# Mutations in an antibody Fv directed at Syncc9902_1284

The target was the UPF0102 protein Syncc9902_1284 from Synechococcus sp.

Target sequence: MTKQQIQGDRAEEIAFQLLQRKGWVLLDRNWSCRWGELDLVLQKDQRLLVVEVKGRTAQRHDRGGLDAFHSHKRRRLARAINCWRSHHPDAGHQLLQVVLALVNLSGSATRVRWLAIHQLS

Starting Fv, numbered sequentially along each chain: VH: QVQLVQSGAEVKKPGASVKVSCKAFGYDFLVGHIHWVRQAPGQGLEWVGWINPANGRTKYAQKFQGRVTMTRDTSISTAYMELSRLRSDDTAVYYCARLPRNPLTGNGRVWGQGTMVTVSS VL: DIQMTQSPSSVSASVGDRVTIACRASQDVSIYLNWYQQRPGKAPQLLIYAATKLQSGVPSRFSGSGSGTDFTLTINSLQPEDFATYYCQQNISLSWTFGGGTKLEIK

All structures and effects on binding were computed, and none was tested experimentally.

## CDR-H1 and the contact at target L26

In trial 1, given VH H33T and VL S93Q, the Fv was predicted to bind about as well as the starting design, which remained the running best. VH H33 had packed against target N30, whereas the smaller threonine made no lasting contact, nor did either residue at VL 93. Elsewhere, VH N102 gained a main-chain hydrogen bond with target L27, and VL L94 shifted from target N30 to R29. These gains may have offset the lost packing.

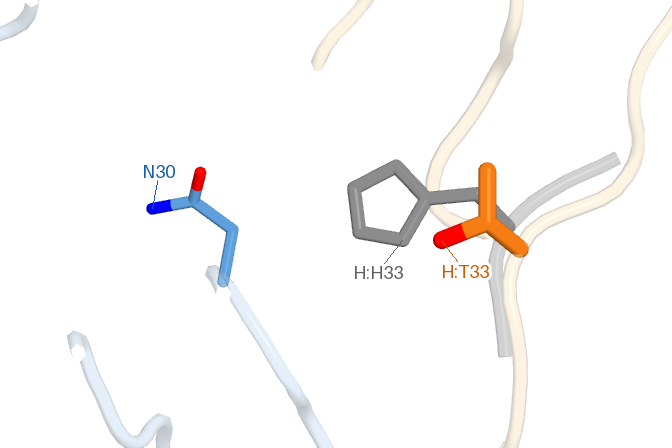
VH H33T beside target N30, with the old side chain in gray, the new one in orange and the target in blue. Each close-up shows one of several predicted models, with close polar atoms joined by dashes; a bond that most other predictions lack is treated as absent in the text.

Trial 2 combined VH N52I and VL Y32I, and predicted affinity fell far below that of the running best. VH N52 had hydrogen-bonded to target S32, while VL Y32 had lain against target L26 and bonded to its backbone. An isoleucine side chain can form neither bond, a plausible cause, although the variant could not be placed reliably on the target.

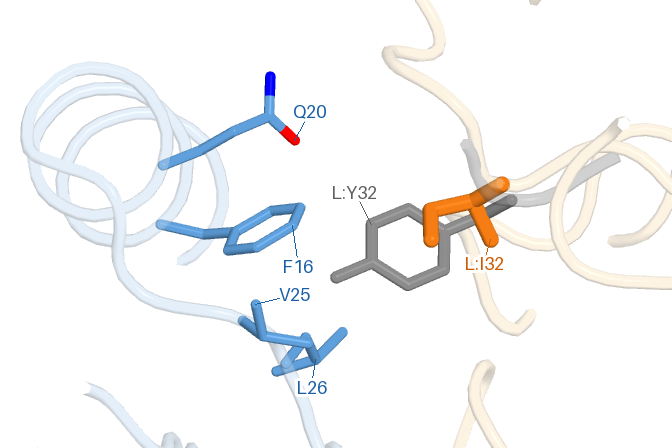
VL Y32I, laid onto the earlier design's pose, near target F16, Q20, V25 and L26.

For trial 3, VH D28L with VL Y32K, the computed verdict was a greatly impaired binder. No dependable pose emerged. VH D28 had only grazed target H87, so suspicion fell more on VL 32, where a flexible, charged lysine would poorly imitate a flat ring resting on target L26.

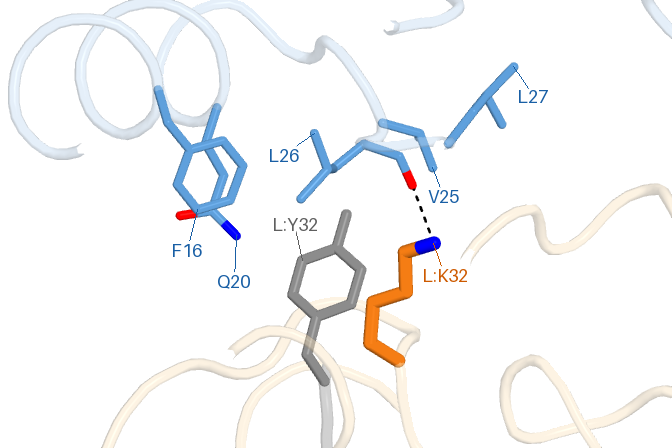
VL Y32K near target F16, Q20, V25, L26 and L27.

With VH H33L and VL Y32L in trial 4, the modeled grip loosened sharply, and the binding mode became uncertain. Both leucines offered hydrophobic bulk but no ring or side-chain hydrogen bond. Since VH H33 had been replaced without net cost in trial 1, loss of the VL tyrosine's contacts with target L26 seemed the likelier cause.

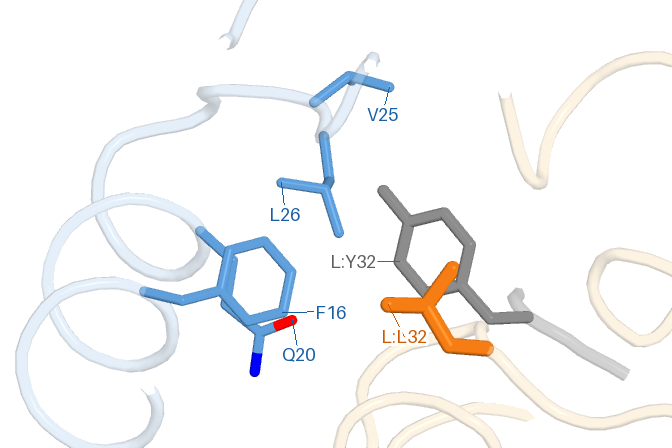
VL Y32L near target F16, Q20, V25 and L26.

Given VH L30T and VH H33K in trial 5, the Fv was expected to bind less well. VH L30 had packed against target R34, and VH H33 against target N30. A short, polar threonine may cover an arginine's aliphatic stem less effectively than leucine, but without a trustworthy pose neither mutation could be singled out.

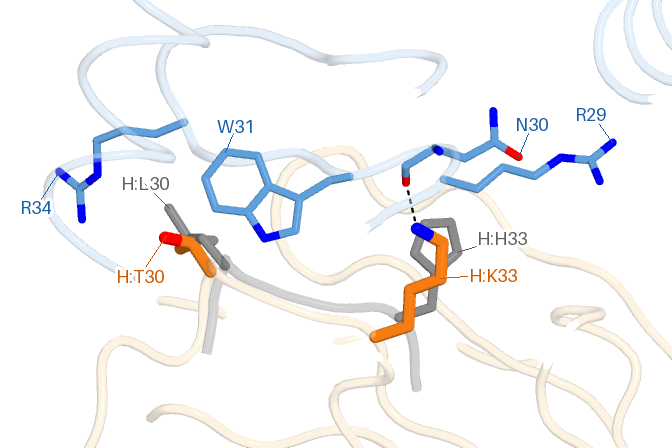
VH H33K and VH L30T near target R29, N30, W31 and R34.

Trial 6 introduced VH G32L and VL S30L, which greatly lowered predicted affinity. VH G32 had only brushed target S32, as VL S30 had target Q20, and the variant had no reliable pose, so contacts did not explain the result. Possibly CDR-H1 needed glycine's small size or backbone freedom.

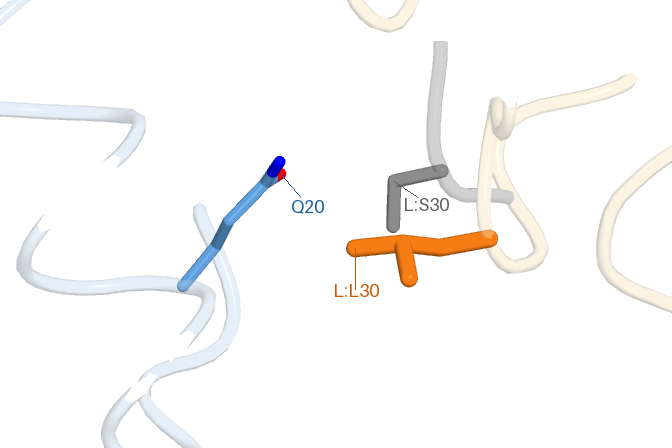
VL S30L beside target Q20.

## The loops around target L27 to N30

The computed verdict on trial 7, VH L30T with VH R101K, was a much poorer binder. VH R101 had rested against target L26 and R29, close to the latter's like charge. Lysine kept that positive charge while giving up the broad guanidinium group, and the threonine again removed the leucine that met target R34. Packing may thus have suffered without electrostatic relief, though the complex was too uncertain to show it.

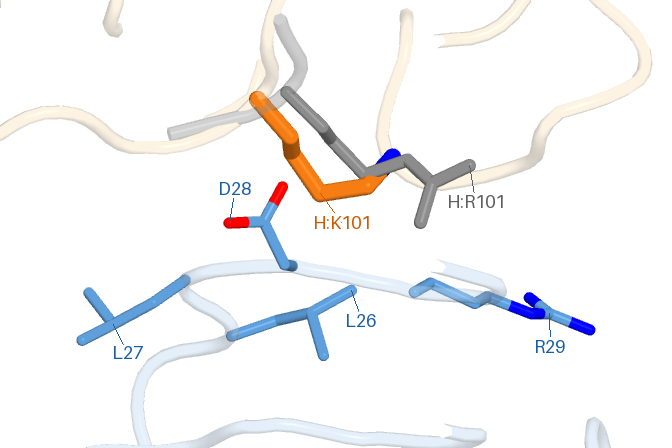
VH R101K near target L26, L27, D28 and R29.

With VH H33K and VH R101E in trial 8, the predicted grip tightened, and both mutations entered the running best. Where histidine had simply packed against target N30, VH K33 donated hydrogen bonds to the backbone of target R29 and N30. VH E101 lay against target D28 instead of L26 and R29, removing the pairing of positive charges. VH R57 gained a salt bridge with target D9 and VL L94 reached target R29, while VH K59 lost contact with target M1.

The new bonds and the charge reversal could both have helped. The same lysine had appeared in the weaker variant of trial 5, so the accompanying mutation evidently mattered.

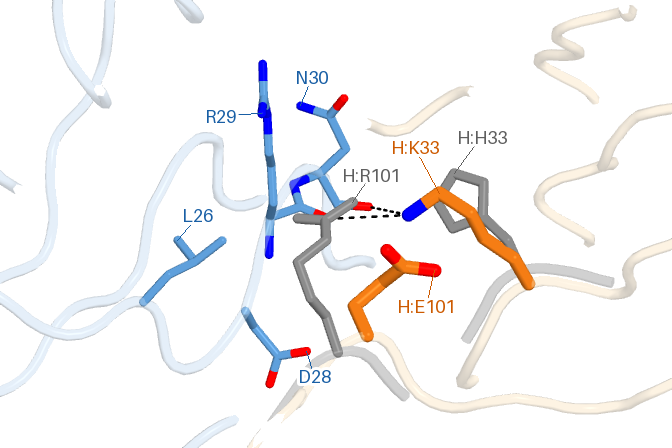
VH R101E and VH H33K near target L26, D28, R29 and N30.

When this design received VH K33G and VH R109H in trial 9, it was predicted to bind far worse. No convincing pose was found. VH R109 had made no persistent target contact, which pointed toward glycine's inability to replace the lysine's bonds to target R29 and N30, although an indirect effect on CDR-H3 remained possible.

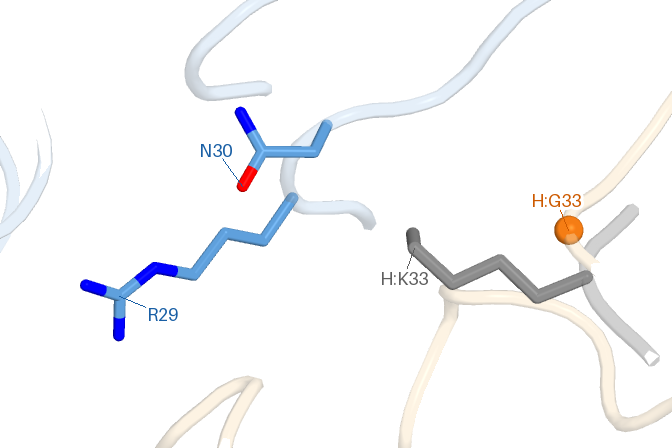
VH K33G beside target R29 and N30.

Trial 10 paired VH K33F with VL I92V, and computed affinity dropped steeply. Phenylalanine had no side-chain donor for the target backbone. VL I92 had packed against target F16 and bonded through its backbone to target R29; valine could in principle keep that bond but offered less packing surface. Either loss might have contributed, as the variant's placement was unresolved.

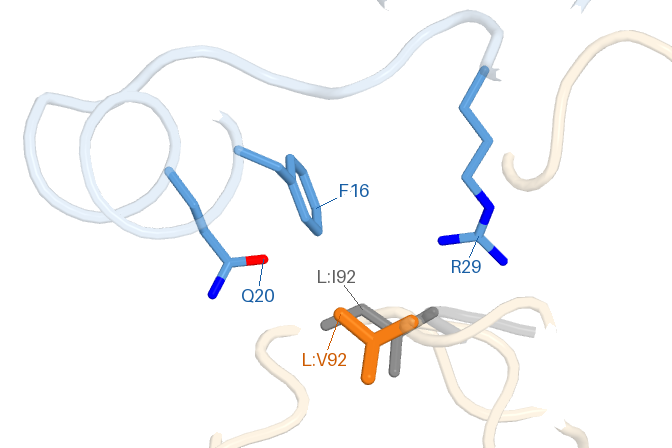
VL I92V near target F16, Q20 and R29.

For trial 11, VH R57L with VH L104K, the predicted verdict was a severely impaired binder. The salt bridge from VH R57 to target D9 disappeared, and the leucine only skimmed target E37. At VH 104, packing against target V25 and L27 gave way to a hydrogen bond with target Q43. That bond apparently could not repay the loss of both a charge pair and hydrophobic contact.

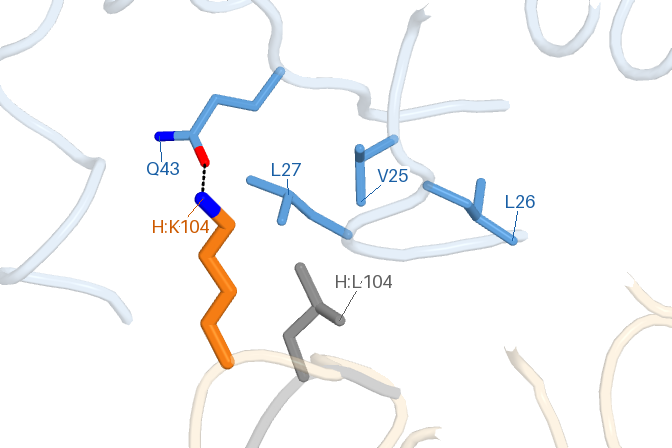
VH L104K near target V25, L26, L27 and Q43.

## CDR-L1, CDR-L3 and the VH loops

With VL D28L and VL L94V in trial 12, the modeled grip tightened, and this variant became the running best. VL 28 remained only marginally in contact with target Q20. VL L94 had touched target R29 and N30, whereas valine touched only R29. Meanwhile VH K33 and VH W50 gained packing against target N30, and VH G32 formed a main-chain hydrogen bond with target S32. The smaller valine may have let VH settle closer, but its effect was not isolated.

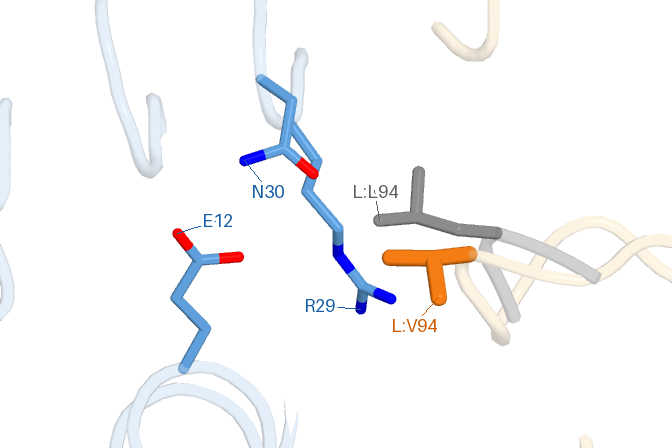
VL L94V near target E12, R29 and N30.

Given VH N52S and VL Y32T in trial 13, the Fv was expected to bind more weakly. The shorter serine kept the hydrogen bond to target S32 but lost the asparagine's bond to the backbone of target N30. Threonine retained none of the tyrosine's contacts with target F16 and L26, presumably for lack of reach. VH K33 regained a bond to the backbone of target N30, apparently too little to compensate.

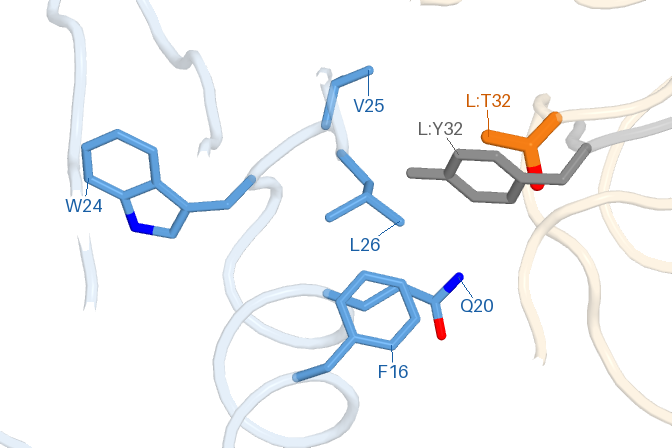
VL Y32T near target F16, Q20, W24, V25 and L26.

Trial 14 brought in VH E101S and VL Y32H, which raised predicted affinity and were carried into the running best. VH E101 had held its negative charge near target D28, whereas the neutral serine hydrogen-bonded to that aspartate and to the backbone of target L27. VL H32 lost contact with target F16 but preserved both the packing and the backbone bond at target L26.

In addition, VH K33 bonded to the backbone of target N30, VH R57 formed a salt bridge with target E37, and VH N102 met target H88. A reasonable reading was that serine relieved repulsion while histidine still supplied a hydrogen-bonding ring, though their shares could not be separated.

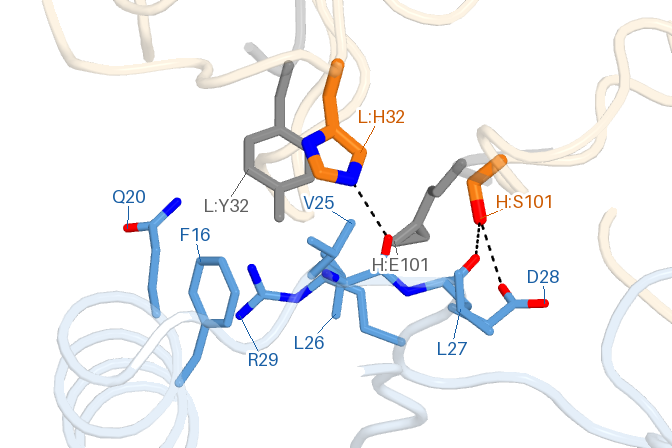
VL Y32H and VH E101S near target F16, L26, L27, D28 and R29.

The computed verdict on trial 15, VH N55R with VL V94D, was an impaired binder, and the running best stood. VH N55 had only grazed target S32 and E37, and the arginine packed against E37 without a salt bridge. VL D94 kept the contact with target R29 and added a hydrogen bond to target N30, but VH K59 lost its salt bridge with target D9. That loss, or the cost of stripping water from the new charges, may have outweighed the added contacts.

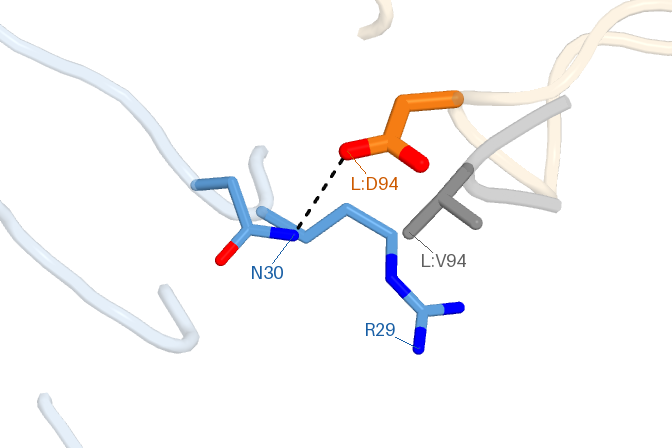
VL V94D beside target R29 and N30.

## The interface as a whole

The best design overall came from trial 14 and carried VH H33K and R101S with VL D28L, Y32H and L94V. It was predicted to bind far better than the starting Fv, and its interface was modeled with confidence.

Final sequence: VH: QVQLVQSGAEVKKPGASVKVSCKAFGYDFLVGKIHWVRQAPGQGLEWVGWINPANGRTKYAQKFQGRVTMTRDTSISTAYMELSRLRSDDTAVYYCARLPSNPLTGNGRVWGQGTMVTVSS VL: DIQMTQSPSSVSASVGDRVTIACRASQLVSIHLNWYQQRPGKAPQLLIYAATKLQSGVPSRFSGSGSGTDFTLTINSLQPEDFATYYCQQNISVSWTFGGGTKLEIK

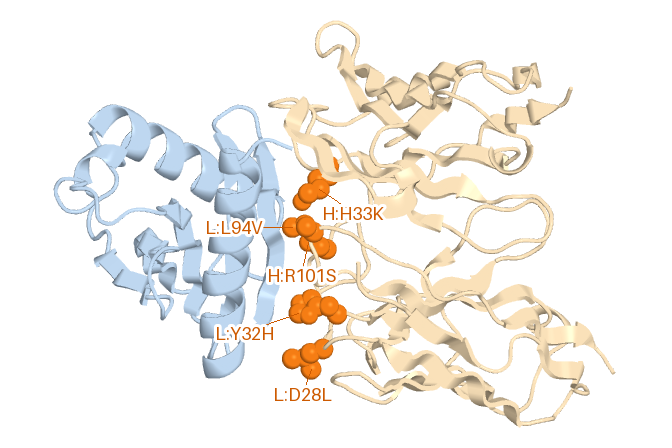
The final complex, with the target in pale blue, the Fv in pale orange and side chains that differ from the start as orange spheres.

The predictions favored a binder that followed target L26 to S32 and hydrogen-bonded to its backbone, although paired mutations left each positional preference an inference. The favored side chains were a long donor, lysine, at VH 33; asparagine at VH 52; a small, neutral hydroxyl at VH 101; and a hydrogen-bonding ring, tyrosine or histidine, at VL 32. VH G32 and VH N102 added main-chain bonds.

Around this core, the models favored positive charges at VH 57 and 59 toward the acidic patch of target D9 and E37. They also favored aliphatic side chains at VH 30 against target R34, VH 104 against target L27 and VL 92 against target F16, with a compact valine at VL 94 against target R29. They argued against non-aromatic residues at VL 32, bulk at VH 32, glycine or phenylalanine at VH 33, charge at VH 104 or VL 94, and either charge at VH 101, where target D28 and R29 presented opposite charges side by side.